# Designing a nanobody against a fungal Cx9C motif-containing protein

The site on the mitochondrial Cx9C motif-containing protein 4 from Exobasidiomycetes posed a mixed chemical problem. Its helices and loops placed methionine, isoleucine and tryptophan among glutamines and charges of both signs, so a binder had to cover hydrophobic surface while accommodating polar neighbors. All structures here were modeled, and every effect on binding is a prediction drawn from them.

Target sequence (possibly one domain of the protein): MPSDNLDGDSPCHPHACAIQSCMQKTWDQDKCQALIDDLHRCCARFYIKKPGAATESCPLESVVRKRLKGMNEDGLLKDMEKNAK

Starting nanobody (VHH): DVQLVESGGGSVQAGGSLRLSCAASGKDMELQFMGWFRQAPGKEREGVAAGFIGWPTRYYADSVKGRFTVSLDNAENTVYLQMNSLKPEDTALYYCAATWETRDSGGNLVRYLYWGQGTQVTVSS

The two are predicted to dock like this:
């Protein structure tokens, strides 16, 4: 289980590493989708905790919001929208 | 309907360069992933280079790192593969591949994988 590492030097980096390993081995998005989804949940928590920040492991905040809508993560999405004002 | 339109293949001498392009079109679906795969005669298809839409991370096969660069143009739904320092071992049929997502009638996410026709790359010694 990758760690979020939200307060460290590279937030969500362990999640990104897990995806990297899976994608280089399988080259199959479906086989890696659970890891990809976990990264987006981590990145949502990152943007909730540090609005306006960035990390190399995460897509842009707008991309994360769009992905969460597709994942039915209404709770995380609501928390992100509180910080968007 | 989804279409993947490839271009840029051809023949070059070892050490040469080629640039492949693949433009994707689709309606009412969200493009997620684009990449390049290749298959040489008698070998299994292998991933070459890829990335996700909206994400700066790129993935490369170890055999091409430092020589090939994949880039995505989100505005044009186009993926490129810049191939430098080509070797005879790079000779293969190169395929563009992409995934799209949509929701079915029950509201479930469905992902589709589409492949281009392939474009031949031949590198002579």
């Amino acid at each position: 289980m990758p760690s979020d590492n939200l307060d460290g030097d590279s937030p969500c980096h362990p999640h990104a590493c897990a995806i990297q390993s899976c994608m280089q081995k399988t080259w199959d998005q479906d086989k890696c989708q659970a890891l990809i989804d976990d990264l987006h949940r981590c990145c949502a928590r990152f943007y909730i905790k540090k609005p306006g920040a960035a990390t190399e492991s995460c897509p842009l905040e707008s991309v994360v919001r769009k992905r969460l809508k597709g994942m039915n993560e209404d709770g995380l999405l609501k928390d992100m929208e509180k910080n968007a004002k | 309907d989804v279409q993947l339109v490839e271009s840029g293949g051809g023949s070059v001498q070892a050490g040469g360069s080629l640039r492949l392009s693949c433009a994707a079109s689709g309606k009412d679906m969200e493009l997620q992933f684009m990449g390049w795969f290749r298959q040489a005669p008698g070998k299994e298809r292998e991933g070459v280079a890829a990335g996700f839409i909206g994400w700066p991370t790129r993935y490369y096969a170890d055999s091409v790192k430092g020589r090939f660069t994949v880039s995505l143009d989100n505005a044009e739904n186009t993926v490129y593969l810049q191939m430098n320092s080509l070797k005879p071992e790079d000779t293969a049929l190169y395929y563009c591949a992409a995934t799209w997502e949509t929701r079915d009638s029950g509201g479930n996410l469905v992902r589709y994988l589409y492949w281009g026709q392939g474009t031949q790359v031949t590198v002579s010694s």

Residues are numbered sequentially along each chain, without an antibody numbering scheme. Each mutant was compared with the parent sequence, meaning the best design up to that point.

## 1. Y59→I

Y59→I, in CDR2, was predicted to be beneficial. The tyrosine had rested against target I19, Q20, M23 and W27; isoleucine gave up I19, kept the rest and added Q24. Binder W55 also gained contacts with target A16, S57 and C58, although binder A50 lost its packing on target W27. The compact, branched side chain may have let CDR2 settle more closely. This mutant became the parent sequence.

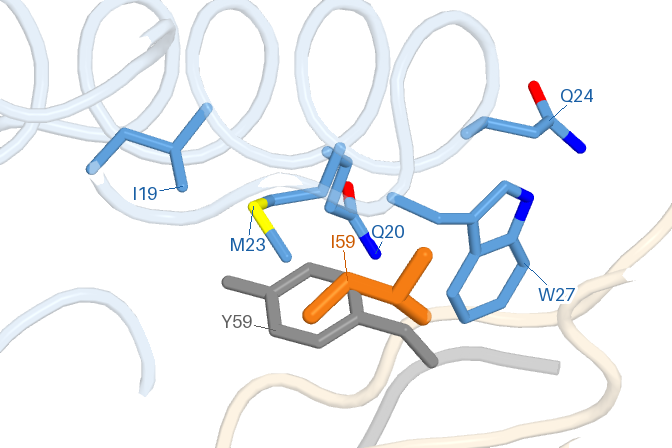
Y59→I beside target I19, Q20, M23, Q24 and W27, with the old side chain gray, the new one orange and target residues blue. Here and below, any dashes link polar atoms that lie close in one sampled model; only those that persist from model to model count as bonds in the text.

## 2. F52→T/R111→Y

The double mutant F52→T/R111→Y ranked far lower and was dropped. In CDR2, threonine kept none of phenylalanine's packing against target M23, Q29 and I36. In CDR3, tyrosine hydrogen-bonded to target Q33 and R67 but gave up arginine's salt bridge to target D30. Binder G54 and W55 lost contacts too, suggesting a wider disturbance of CDR2 that could not be assigned to either substitution alone.

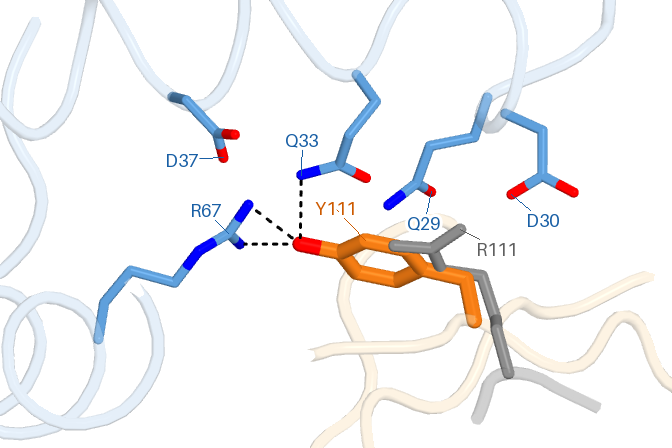
R111→Y with target Q29, D30, Q33, D37 and R67.

## 3. T57→R

With T57→R in CDR2, the nanobody was predicted to bind better. Threonine had only leaned on target Q20. Arginine packed against target A16 and Q20, hydrogen-bonded to H13, Q20 and S57, and formed a salt bridge with E56. Its greater reach probably suited this polar edge of the site, and the substitution joined the parent sequence.

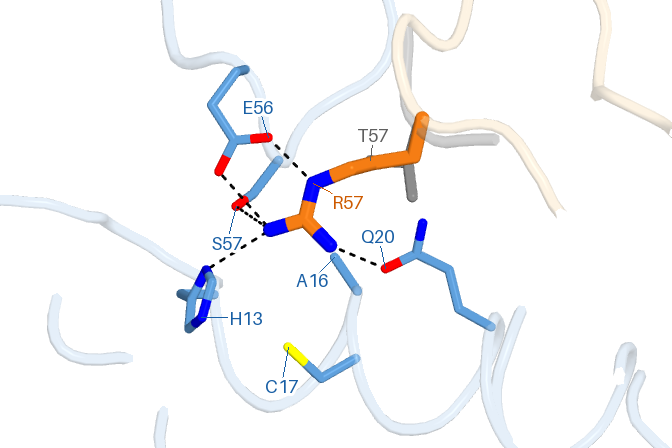
T57→R among target H13, A16, C17, Q20, E56 and S57.

## 4. S105→G

S105→G was predicted to be neutral. Neither residue at this CDR3 position touched the target consistently, so removing the hydroxyl cost no interaction. The parent sequence kept serine.

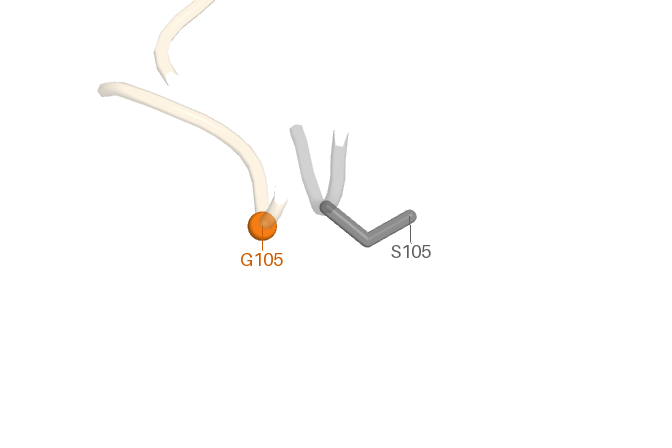
S105→G, with no target residue near enough to be drawn.

## 5. E30→K

The charge reversal E30→K left the ranking about where it was and was not adopted. Glutamate in CDR1 had packed against target K66 and formed a salt bridge with it, whereas lysine found no stable partner. The ion pair evidently added little, as is common where water competes for charged groups.

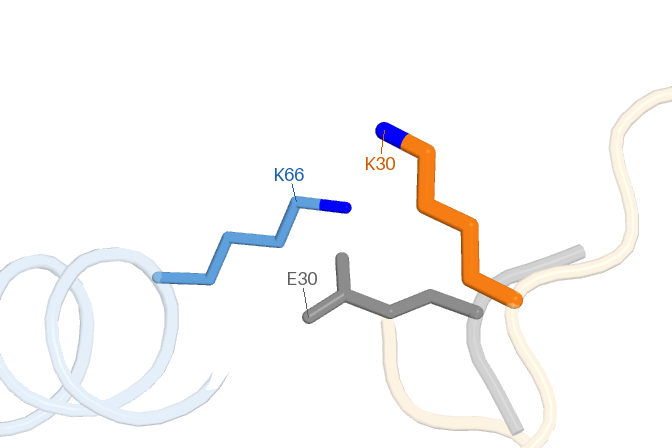
E30→K near target K66.

## 6. F52→D/R111→Y

By the model, F52→D/R111→Y was far less likely to bind, and it was discarded. No reliable arrangement of the complex emerged, so new contacts could not be read. Placing a carboxylate near target M23 and I36 may have been costly, as may losing the salt bridge from binder R111 to target D30. Both mutants carrying Y111 also changed position 52, leaving the causes entangled.

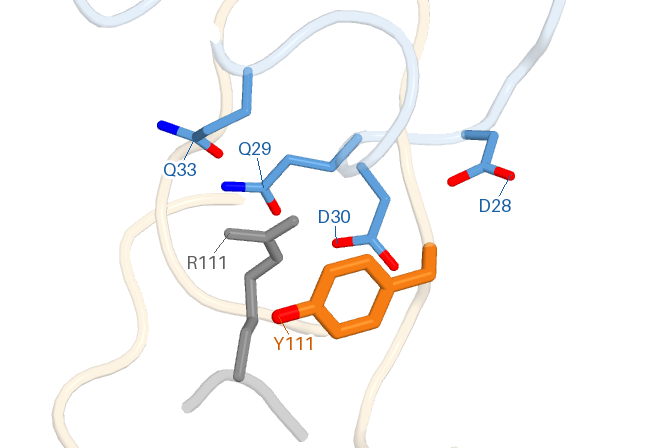
R111→Y, with the mutant overlaid on the earlier design's pose, near target D28, Q29, D30 and Q33.

## 7. E30→A/R103→Q

E30→A/R103→Q was predicted to be deleterious, and the parent sequence stood. Alanine only grazed target K66, while glutamine in CDR3 lost arginine's hydrogen bonds to target N72 and the G70 backbone. Since E30→K had been tolerated, suspicion fell on position 103 or on the combined loss, but R103→Q was never tried alone.

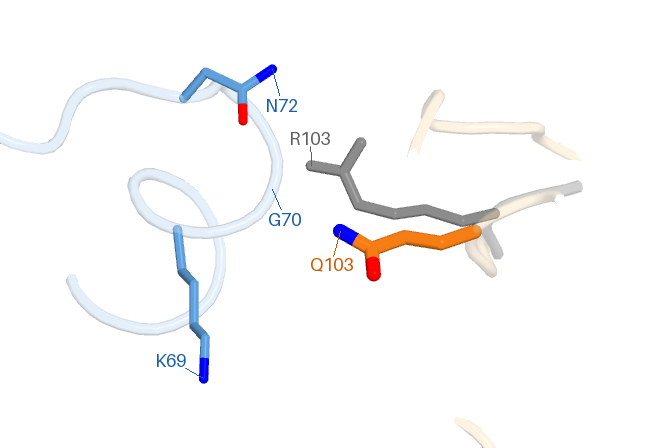
R103→Q beside target K69, G70 and N72.

## 8. F33→L

F33→L, in CDR1, ranked level with the parent sequence and was not kept. Phenylalanine had packed against target M23, and leucine lay against target Q29 instead. The exchange suggested that an aromatic ring was not required here.

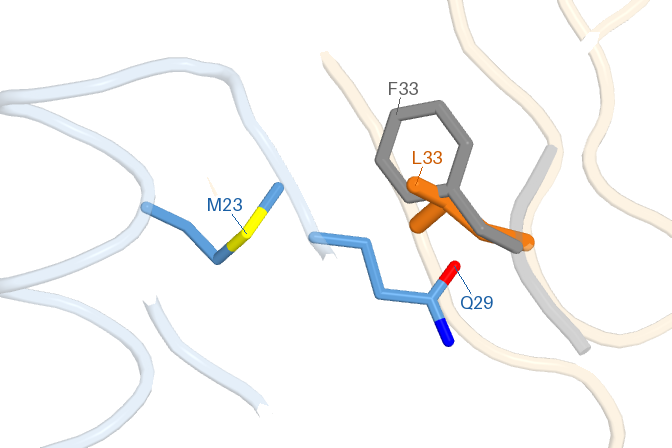
F33→L with target M23 and Q29.

## 9. F52→L

The model found F52→L about as likely to bind as the parent sequence, which was retained. Leucine merely brushed target I36 and H40, where phenylalanine had packed against M23, Q29 and I36. Binder F33 picked up target Q29, perhaps compensating, while binder L109 left target G70. The ring's contacts thus seemed dispensable when the replacement was still sizable and hydrophobic.

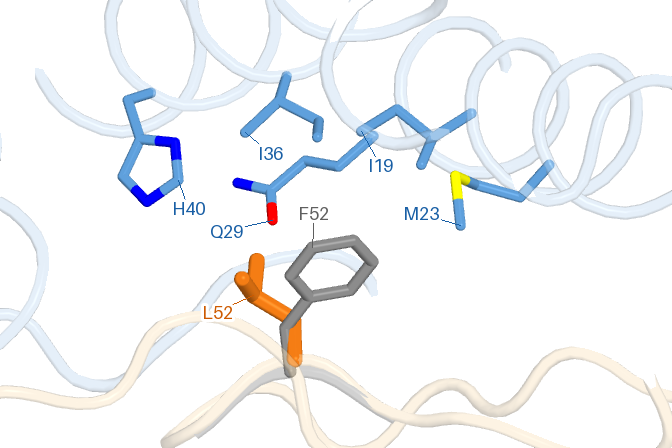
F52→L among target I19, M23, Q29, I36 and H40.

## 10. T99→K

For T99→K in CDR3, predicted binding was essentially unchanged. Lysine still packed against target Q29 but traded threonine's hydrogen bond to it for salt bridges with target D28 and D30. The cost of desolvating those charges may have offset their attraction. Threonine stayed.

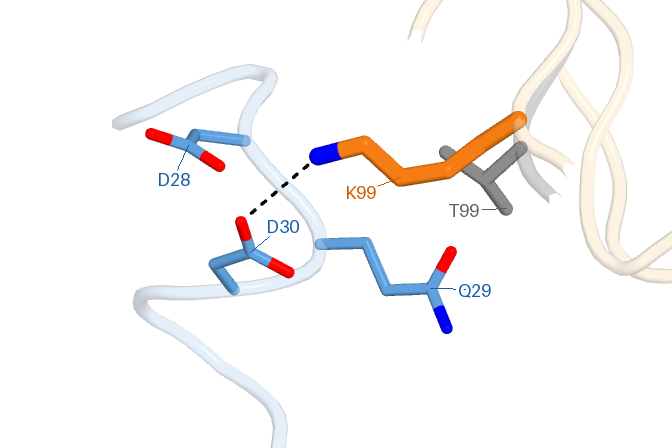
T99→K near target D28, Q29 and D30.

## 11. A50→G/W100→F

A50→G/W100→F ranked higher and became the parent sequence. Position 50 in CDR2 only skimmed target W27 before and after, and position 100 in CDR3 had no lasting target contact with either ring. The contacts did not explain the gain, and neither substitution could be credited separately.

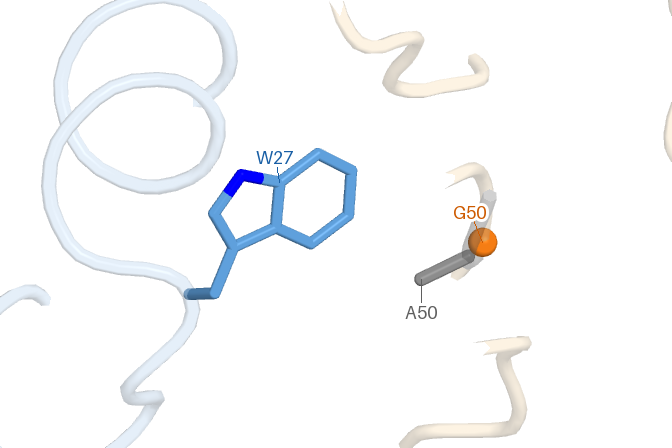
A50→G next to target W27.

## 12. L109→G

L109→G had a neutral predicted effect and was set aside. Leucine in CDR3 had rested on target G70; glycine lost that contact, and the salt bridge between binder E30 and target K66 also disappeared. Both interactions appeared to be peripheral.

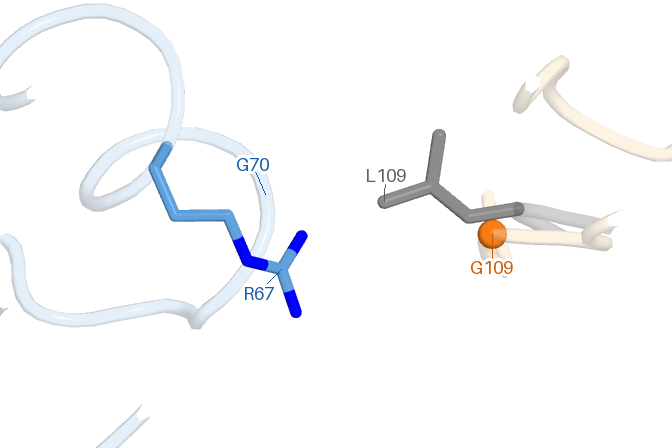
L109→G with target R67 and G70.

## 13. I59→R

I59→R was predicted to bind far worse and was rejected. Isoleucine had nestled against target Q20, M23, Q24 and W27, but the arginine mutant could not be placed on the target with confidence. A charged group probably fitted poorly against the methionine and tryptophan, which had accepted both tyrosine and isoleucine.

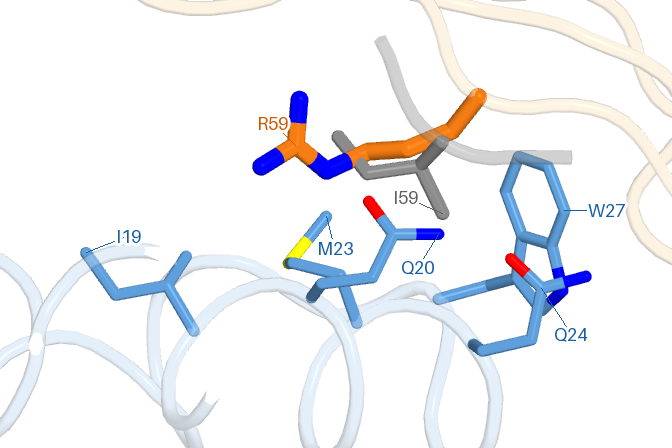
I59→R beside target I19, Q20, M23, Q24 and W27.

## 14. L109→P

The ranking hardly moved with L109→P, so leucine remained. Proline lost the packing on target G70, which binder R103 took up along with a hydrogen bond to its backbone. Binder E30 again lost its salt bridge. Tolerance of both flexible glycine and rigid proline suggested that position 109 mattered little.

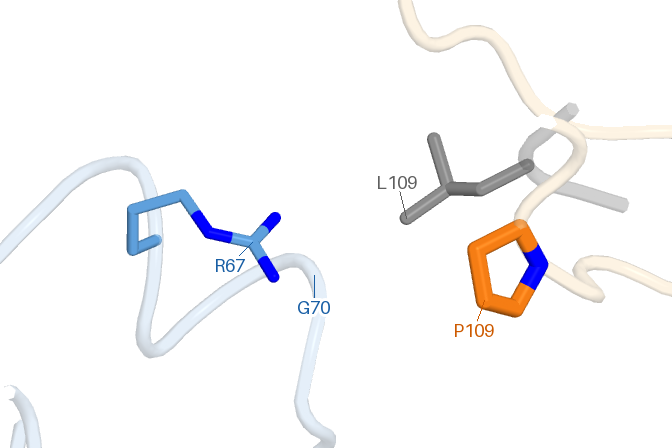
L109→P with target R67 and G70.

## 15. F52→K

F52→K ranked lower and was not carried forward. Lysine lay against target H40 rather than M23, Q29 and I36. Binder F33 gained packing on target Q29 and I36, while binder Q32 lost its hydrogen bond to Q29. Because leucine had shed similar contacts without penalty, the likelier problem was bringing a charge into a largely hydrophobic spot.

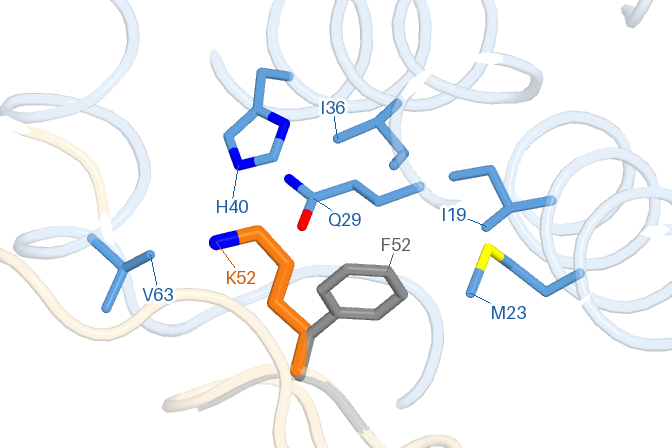
F52→K among target I19, M23, Q29, I36, H40 and V63.

## 16. R57→E

Reversing the charge with R57→E was predicted to be neutral, and arginine was kept. Glutamate still hydrogen-bonded to target Q20 but lost the bonds to target H13 and S57 and the packing on A16 and Q20. Arginine's salt bridge to target E56 was already absent in this parent sequence. Its earlier advantage over threonine may therefore have come from reaching Q20 with a hydrogen bond, more than from positive charge.

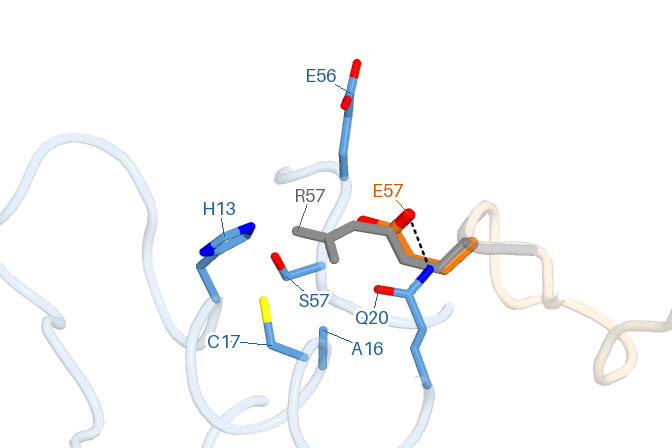
R57→E near target H13, A16, C17, Q20, E56 and S57.

## 17. W55→Y/E101→M

W55→Y/E101→M was less likely to bind, by the model, and was not adopted. In CDR2, tyrosine kept target L39, C58 and P59 but lost tryptophan's packing on A16 and I19 and its hydrogen bond to the S57 backbone. In CDR3, methionine gave up the salt bridge to target R67. Binder R57 also lost target Q20, and binder E30 its salt bridge. The smaller ring, the missing charge or both could have been responsible.

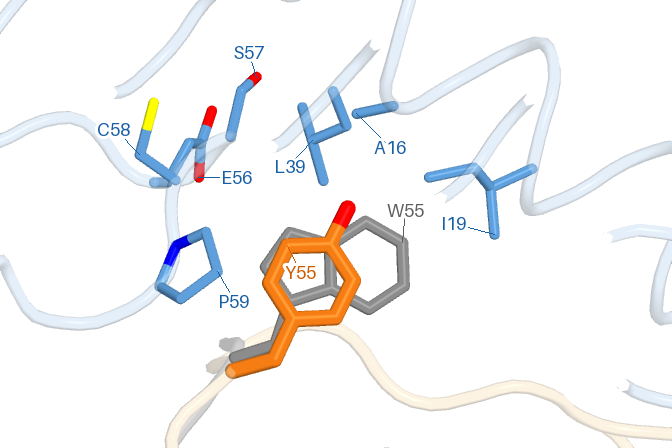
W55→Y with target A16, I19, L39, E56, S57, C58 and P59.

## The resulting design and what the target wants

The best design carried A50→G/T57→R/Y59→I/W100→F. It ranked far higher than the starting nanobody, and its interface was modeled with confidence.

Final sequence: DVQLVESGGGSVQAGGSLRLSCAASGKDMELQFMGWFRQAPGKEREGVAGGFIGWPRRIYADSVKGRFTVSLDNAENTVYLQMNSLKPEDTALYYCAATFETRDSGGNLVRYLYWGQGTQVTVSS

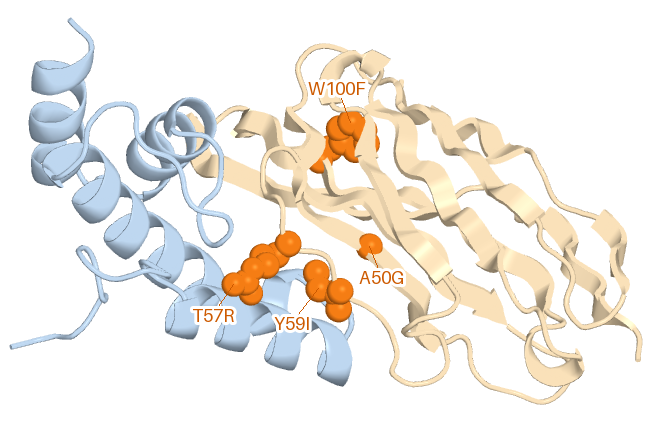
The whole final complex, with the target pale blue, the binder pale orange and the side chains that differ from the start as orange spheres.

The predictions favored a hydrophobic center supplied mainly by CDR2. Binder position 59 did best with isoleucine against target M23 and W27, and position 52 accepted phenylalanine or leucine near target I36. Charge was the thing to avoid at both. At the polar edge, binder position 57 favored a longer side chain able to hydrogen-bond to target Q20, with either charge tolerated.

More tentatively, the predictions favored keeping binder W55 across target A16, I19, L39 and P59, along with the CDR3 pairings of binder R111 with target D30 and binder E101 with target R67. These residues and binder R103 were changed only in double mutants, all of which ranked lower. Binder G50 and F100 were favored as a pair, for reasons the contacts left open. Binder positions 30, 33, 99, 105 and 109 tolerated their single substitutions, and neither adding nor removing salt bridges at positions 99 and 30 was enough by itself to shift predicted binding.